# Reading a minibinder interface, one swap at a time

The target is a putative bacterial pterin-4-alpha-carbinolamine dehydratase: MRKLDQKEVSERLRKLEGWRQDGDTIVKEYKFSNFRGAVDFVDKAANVAEELNHHPTIIIDYNRVIITLTTHSRGGLTDRDFQEASLLNGLLRV

The starting design is an 88-residue minibinder: FNVESRYQAGDLVVEARRSRDEDGRPQVEVRIYDNDRLRFILQAPQDELAEVLGRILKVAPQVTEPFEQDLAGALYRYRDGEMRLVRR

In silico complex, binder last:
């Protein structure tokens, strides 16, 4: 899996709701009504990371969750980052 | 001063220190590394931290035995996939 160039990153971001680029990473911020809601979401996000064997950095600031994806071994963004971001978007559909 | 605490099981490292929120209220910041890579940063009051730590440790294969650990000045006990604040 190779590092994507900026044009490729921009194309993939256009198809992802709520994710933004921050340098060599993509980031999405979530806000919940309370701490339990944030923790319950993180449980689900952790399951996605385990299934893909691709682990983001997750910040839990009480009722806010910030997820950062990058591919450390490639020093930037790969298709695996966007695959995971898409799956994470799916966790919030009712 | 913030008190720093550290728990390690194989490649899993949990570091804790006292912190404060925007309003100056006491909190604990916990950083969790797996194989030298930062996976989680948590910030919450002491009373609320045990549940999230318990959930994270439950899926960490490195944690195979129950333990007690001081984290930022409070004693926690992990057993059977649950973490509890034992003594403040």
């Amino acid at each position: 899996m190779r590092k994507l160039d900026q044009k490729e990153v921009s194309e993939r971001l256009r198809k992802l709701e709520g994710w933004r680029q921050d340098g060599d990473t993509i980031v999405k911020e979530y806000k919940f009504s309370n701490f339990r809601g944030a923790v319950d979401f993180v449980d689900k996000a952790a399951n996605v990371a385990e299934e893909l064997n691709h682990h983001p950095t997750i910040i839990i600031d009480y009722n806010r969750v910030i997820i950062t994806l990058t591919t450390h071994s490639r020093g930037g963004l790969t298709d695996r980052d966007f695959q995971e971001a898409s799956l994470l978007n799916g966790l919030l559909r009712v | 001063f913030n008190v720093e605490s550290r728990y390690q099981a194989g490649d899993l490292v949990v570091e804790a220190r006292r912190s404060r929120d925007e309003d100056g209220r006491p909190q604990v910041e916990v950083r969790i590394y797996d194989n030298d890579r930062l996976r989680f940063i948590l910030q919450a009051p002491q009373d609320e931290l045990a549940e999230v730590l318990g959930r994270i440790l439950k899926v960490a294969p490195q944690v195979t035995e129950p333990f007690e650990q001081d984290l930022a000045g409070a004693l926690y006990r992990y057993r059977d996939g649950e973490m509890r604040l034992v003594r403040r």

The site has two neighboring parts. Along an exposed target strand, Thr57, Ile58, Ile60 and the adjoining Tyr62 make backbone hydrogen bonds with the binder's fourth strand, which includes residues 37 to 44. Beside it, a target helix presents hydrophobic Phe35 and Val39, along with charged Arg36, Asp40 and Asp43, to the binder's first helix.

Every verdict on binding here comes from a prediction, as does every structure, and nothing has been measured. Each design is built from, and compared with, the best one so far, called the baseline.

## What happens when Arg55 goes to Leu?

The calculation disfavors this swap. In the binder's first helix, Arg55 lies against target Val39 and forms salt bridges with target Asp40 and Asp43. Leucine keeps only a contact with Asp43. It removes a positive charge from the neighborhood of target Arg36, but that relief apparently cannot pay for two lost salt bridges. The starting design remains the baseline.

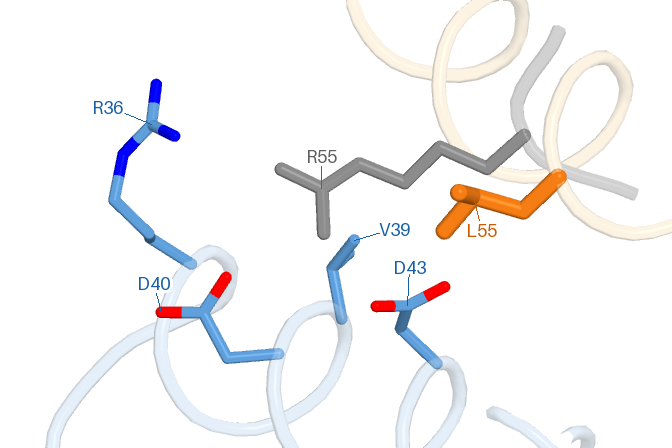
Binder Arg55 to Leu, with the old side chain in gray, the new one in orange, and target Arg36, Val39, Asp40 and Asp43 in blue. Here and below, any dashes link polar atoms that lie close in one sampled model; some don't hold up in repeat predictions, and the text doesn't count them.

## How does Phe40 to Tyr fare?

Tyrosine is favored, and this design becomes the baseline. Either ring at this binder strand position rests on target Ile58, and the added hydroxyl has no evident hydrogen-bond partner on the target. The differences appear elsewhere: binder Val59 now meets target Ala46 and Asn47, and binder Ala60 meets target Glu50, while binder Glu48 loses its packing against target Tyr62. The more polar ring may seat the binder's helix a little differently.

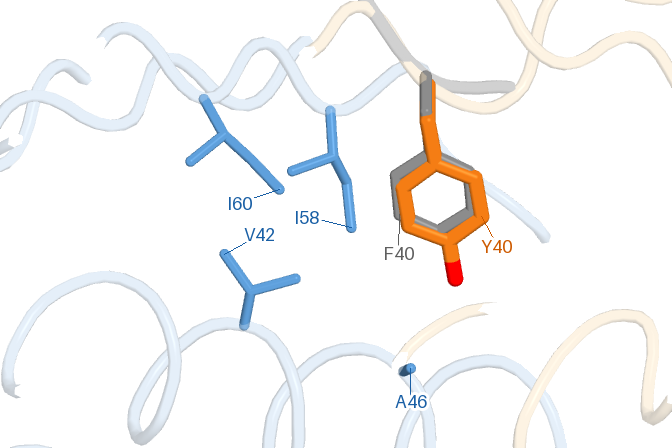
Binder Phe40 to Tyr, with target Val42, Ala46, Ile58 and Ile60.

## What about Pro45 to Tyr with Arg55 to Asn?

The pair is strongly disfavored. Pro45, in the loop after the binder's fourth strand, sits against target Tyr62, while binder Arg55 touches target Val39 and pairs with Asp40. Neither replacement holds a consistent contact, and the new contacts of binder Val59 and Ala60 vanish too. Losing proline's rigidity or arginine's reach and charge could each matter, but this design cannot separate the two.

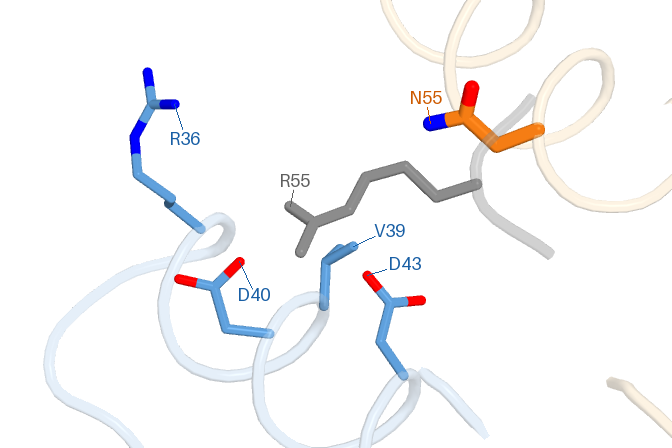
Binder Arg55 to Asn, with target Arg36, Val39, Asp40 and Asp43.

## What do Val52 to Gly and Val59 to Asn do together?

The calculation favors them by a wide margin, and both swaps enter the baseline. Both lie in the binder's first helix. Val52 fits against target Phe35 and Val39, which glycine only grazes. Binder Val59 contacts target Ala46 and Asn47, whereas asparagine just brushes Asp43 and Ala46.

Meanwhile, binder Leu42 reaches target Phe35, and binder Glu48 gains packing and a hydrogen bond with target Tyr62, although binder Ala60 leaves target Glu50. Removing bulk may let neighboring residues settle closer, and asparagine may suit the acidic surroundings. Neither swap can be credited alone.

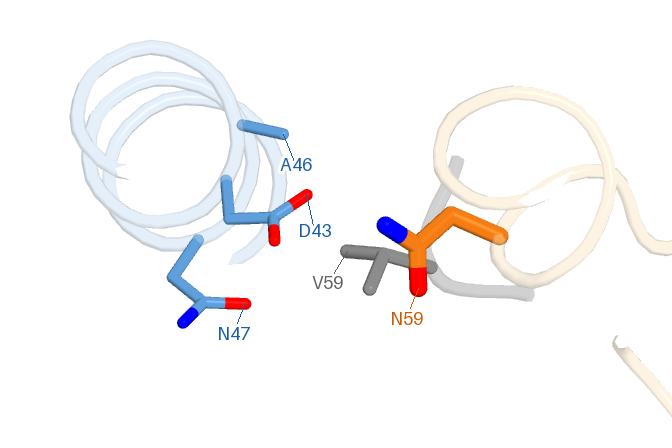
Binder Val59 to Asn, with target Asp43, Ala46 and Asn47.

## Where do Arg39 to Thr and Tyr40 to Phe lead?

This design is heavily disfavored. On the binder's strand, Thr39 preserves the backbone hydrogen bond to target Ile58 but lacks arginine's contact with target His55. Binder Phe40 still leans on Ile58, and binder Arg37 gains a hydrogen bond to the backbone of His55. The earlier preference for tyrosine suggests that the reversal contributes, and the shorter side chain at 39 may add to the cost.

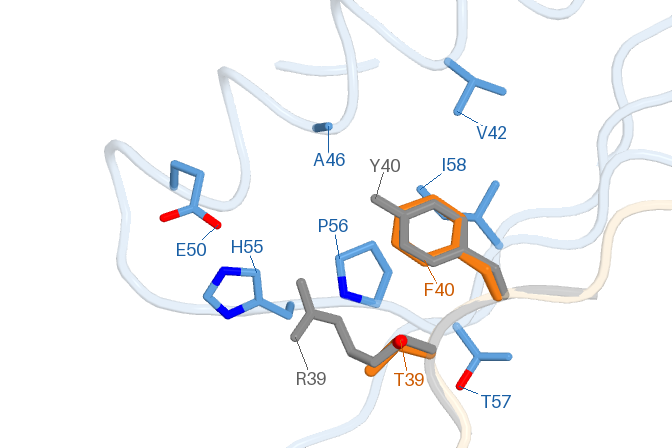
Binder Arg39 to Thr and Tyr40 to Phe, with target Val42, Ala46, Glu50 and His55 through Ile58.

## What is the effect of Ile41 to Met?

The calculation is indifferent, so isoleucine stays. Both residues hold the binder's strand to target Ile58 and Ile60 through backbone hydrogen bonds, and both lie against target Ile59. Either hydrophobic side chain seems adequate. A hydrogen bond also appears between binder Gln43 and target Asp61, without a clear benefit.

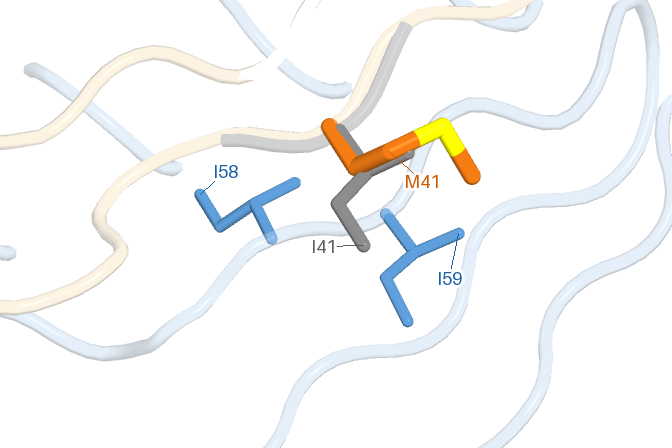
Binder Ile41 to Met, with target Ile58 and Ile59.

## How does Arg55 to His compare?

Histidine is disfavored at this binder helix position. It retains arginine's packing against target Val39 and Asp43, but offers a hydrogen bond to Asp43 in place of salt bridges to Asp40 and Asp43. Histidine is shorter and mostly neutral, so this result, like the leucine swap, suggests that the acidic patch prefers a long, positively charged partner.

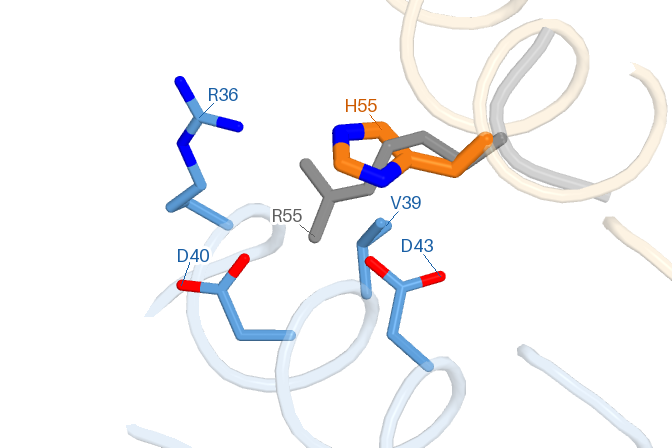
Binder Arg55 to His, with target Arg36, Val39, Asp40 and Asp43.

## What comes of Glu51 to Asp?

The design comes out about level with the baseline, which keeps Glu51. From the binder's helix, glutamate touches target Arg36 and forms a salt bridge with it. Aspartate, one carbon shorter, makes no lasting target contact, while the bond from binder Gln43 to target Asp61 appears again. The salt bridge may be worth little, as is common where water competes for charges.

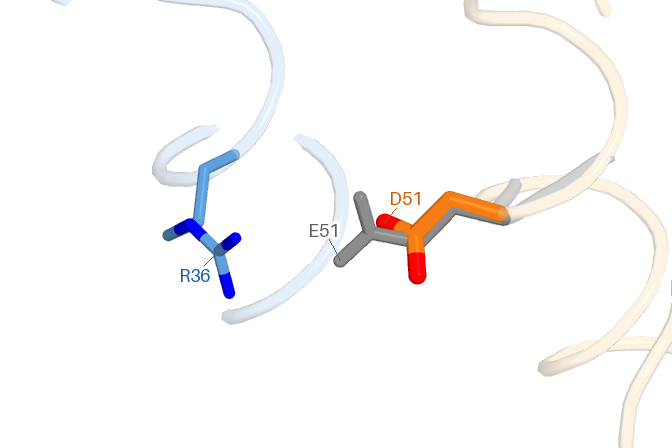
Binder Glu51 to Asp, with target Arg36.

## What happens when Leu42 goes to Tyr?

The calculation strongly disfavors it. Like leucine, tyrosine reaches from the binder's strand to target Phe35 and Ile60, but its neighbors suffer. Binder Gln43 loses its backbone hydrogen bond with target Tyr62, and binder Ala44 and Pro45 come away from target Phe35 and Tyr62, respectively. Closer contact between binder Asn59 and target Ala46 does not compensate. The large ring probably wedges this end of the strand away.

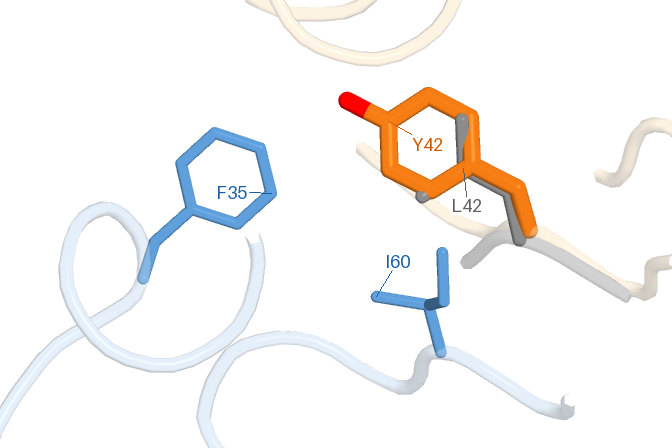
Binder Leu42 to Tyr, with target Phe35 and Ile60.

## How do Leu42 to Ile and Asn59 to Thr fare?

Together they are neither favored nor disfavored, and neither is kept. On the binder's strand, isoleucine preserves leucine's contacts with target Phe35 and Ile60, as suits a hydrophobic residue of the same size. On its helix, threonine gives up asparagine's faint contact with target Asp43 and Ala46. Both swaps look tolerable, though opposing effects could be cancelling.

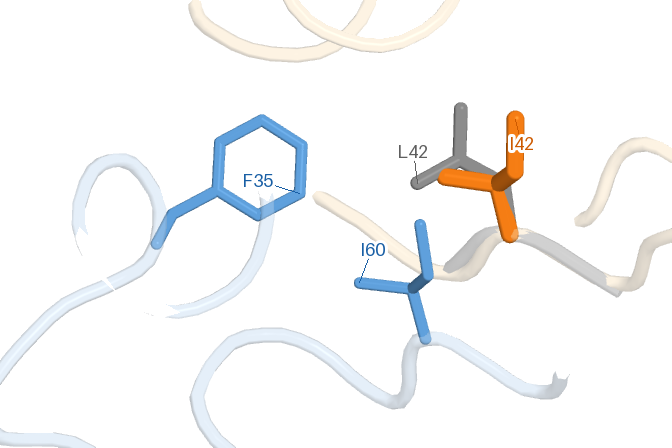
Binder Leu42 to Ile, with target Phe35 and Ile60.

## What does Ala60 to Phe do?

This swap is favored by the calculation and joins the baseline. The position lies in the loop after the binder's first helix, and neither residue has a regular partner on the target. Binder Gln43 gains its hydrogen bond to target Asp61, but that bond also appears in designs that bring no improvement. The contacts do not explain this result.

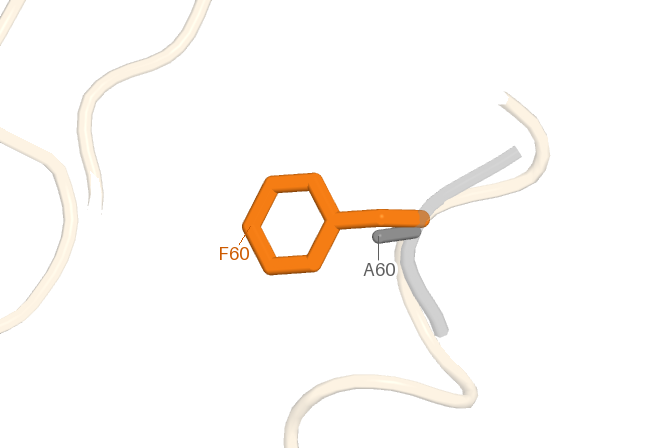
Binder Ala60 to Phe, with no target residue near enough to show.

## What about Leu42 to Glu?

Glutamate is sharply disfavored. In this baseline, Leu42 on the binder's strand only skims target Ile60, yet the swap leaves the binder without a reliably predicted placement, so no new contacts can be read. A likely cause is the cost of burying a charge beside hydrophobic target Phe35 and Ile60. Even a position with little direct contact can have strict chemical requirements.

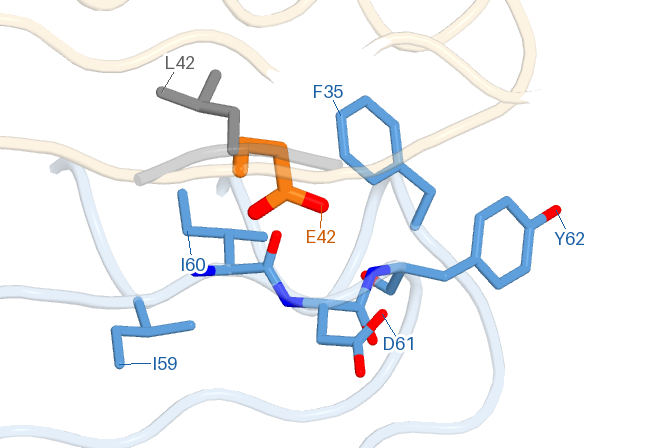
Binder Leu42 to Glu, overlaid on the earlier design's pose, with target Phe35 and Ile59 through Tyr62.

## What comes of Arg37 to Asn with Leu49 to Tyr?

The calculation disfavors the combination. At binder strand position 37, asparagine touches target His72, as arginine does. In the binder's helix, Leu49 has only a glancing contact with target Phe35, and tyrosine keeps none. The hydrogen bond from binder Gln43 to target Asp61 also goes. These small changes do not reveal which swap is responsible.

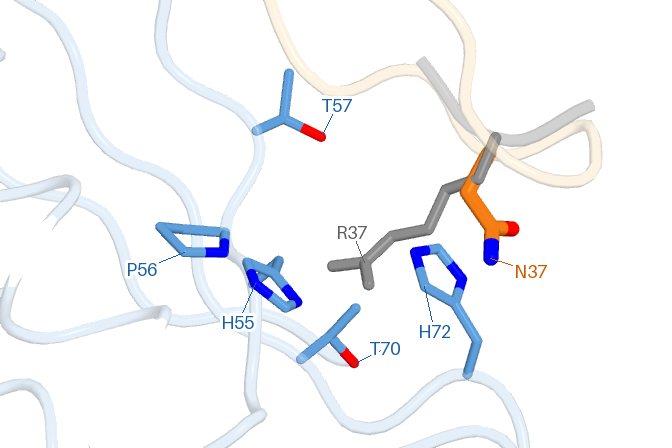
Binder Arg37 to Asn, with target His55, Pro56, Thr57, Thr70 and His72.

## How does Glu48 to Leu compare?

The prediction is essentially unchanged, and Glu48 stays. Leucine at this binder helix position still rests against target Phe35 and Tyr62, but cannot make glutamate's hydrogen bond to Tyr62. Covering the two aromatic rings may be the main job here, or a more hydrophobic contact may offset the lost bond.

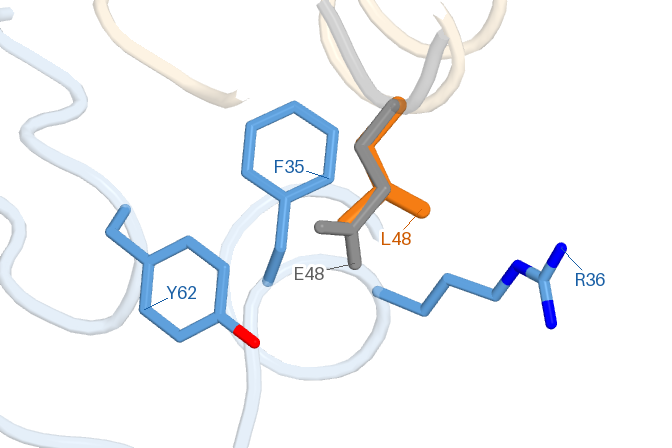
Binder Glu48 to Leu, with target Phe35, Arg36 and Tyr62.

## What is the effect of Leu38 to Met?

The calculation has no real preference, so the baseline stands. Both residues on the binder's strand lie against target Thr57 and hydrogen-bond to it through their backbone. That bond needs no particular side chain, and methionine is close to leucine in size, which probably explains the tie.

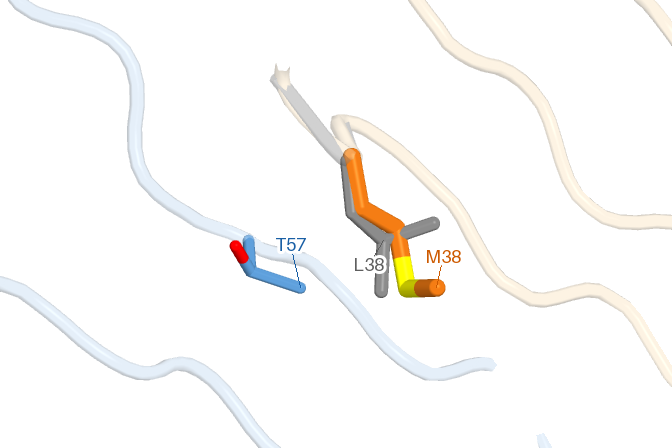
Binder Leu38 to Met, with target Thr57.

## What happens when Glu51 goes to Lys?

Reversing the charge makes little difference to the calculation, and the swap is not kept. The binder's helix loses its salt bridge to target Arg36, and lysine finds no settled partner, perhaps turning toward solvent. Together with the aspartate design, this suggests that the bridge is dispensable.

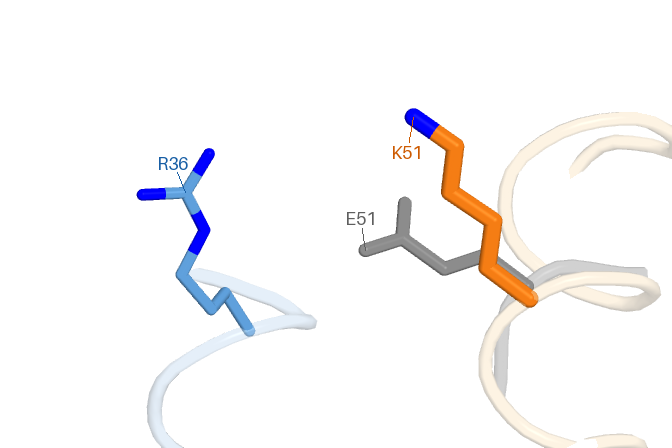
Binder Glu51 to Lys, with target Arg36.

## Where does Ala44 to Val lead?

The result is roughly a draw, leaving alanine in place. At the end of the binder's strand, valine keeps alanine's contact with target Phe35 and adds one with Tyr62. However, binder Glu48 loses its hydrogen bond to Tyr62, and binder Gln43 trades its hydrogen bond to target Asp61 for simple packing. The gains and losses plausibly balance.

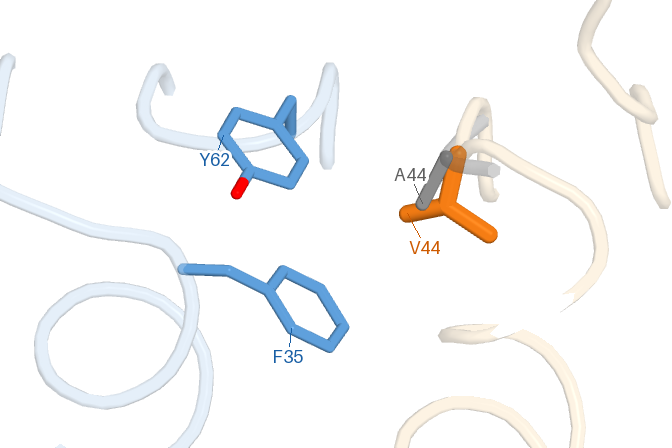
Binder Ala44 to Val, with target Phe35 and Tyr62.

## The best design: Phe40 to Tyr, Val52 to Gly, Val59 to Asn and Ala60 to Phe

The best design overall carries these four swaps: FNVESRYQAGDLVVEARRSRDEDGRPQVEVRIYDNDRLRYILQAPQDELAEGLGRILKNFPQVTEPFEQDLAGALYRYRDGEMRLVRR

The calculation strongly favors it over the start, and its interface is predicted with confidence. It keeps the original strand pairing and also shows a salt bridge between binder Glu22 and target Arg64.

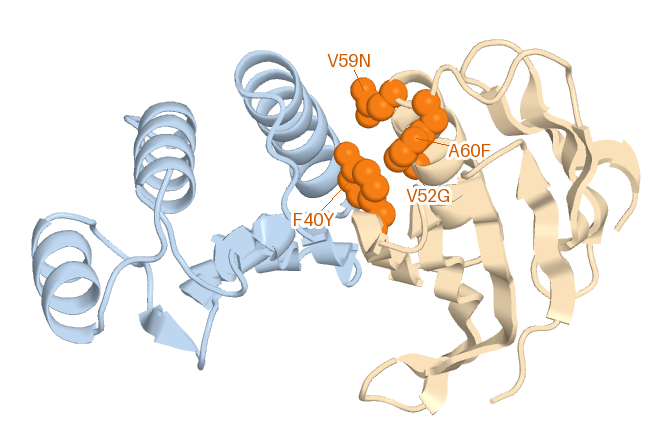
The final complex, with the target in pale blue, the binder in pale orange, and side chains that differ from the start as orange spheres.

## What this target wants from a binder

The predictions favor a binder strand whose residues 39, 41 and 43 pair with the backbone of target Ile58, Ile60 and Tyr62. On that binder strand, they prefer tyrosine to phenylalanine at 40 and a medium-sized hydrophobic residue, leucine or probably isoleucine, at 42. On the binder's helix, they favor arginine at 55, within reach of target Asp40 and Asp43. Binder Gly52 and Asn59 are favored as a pair, and Phe60 helps for reasons that remain unclear.

The swaps to avoid, by these predictions, put a bulky ring or a negative charge at binder position 42, or a shorter, neutral residue at 55. Keeping binder Arg37, Arg39, Pro45 and Leu49 is prudent, although each is replaced only within a disfavored pair. There is more freedom elsewhere in the binder, where the calculation accepts methionine at 38 or 41, valine at 44, leucine at 48, and either charge at 51.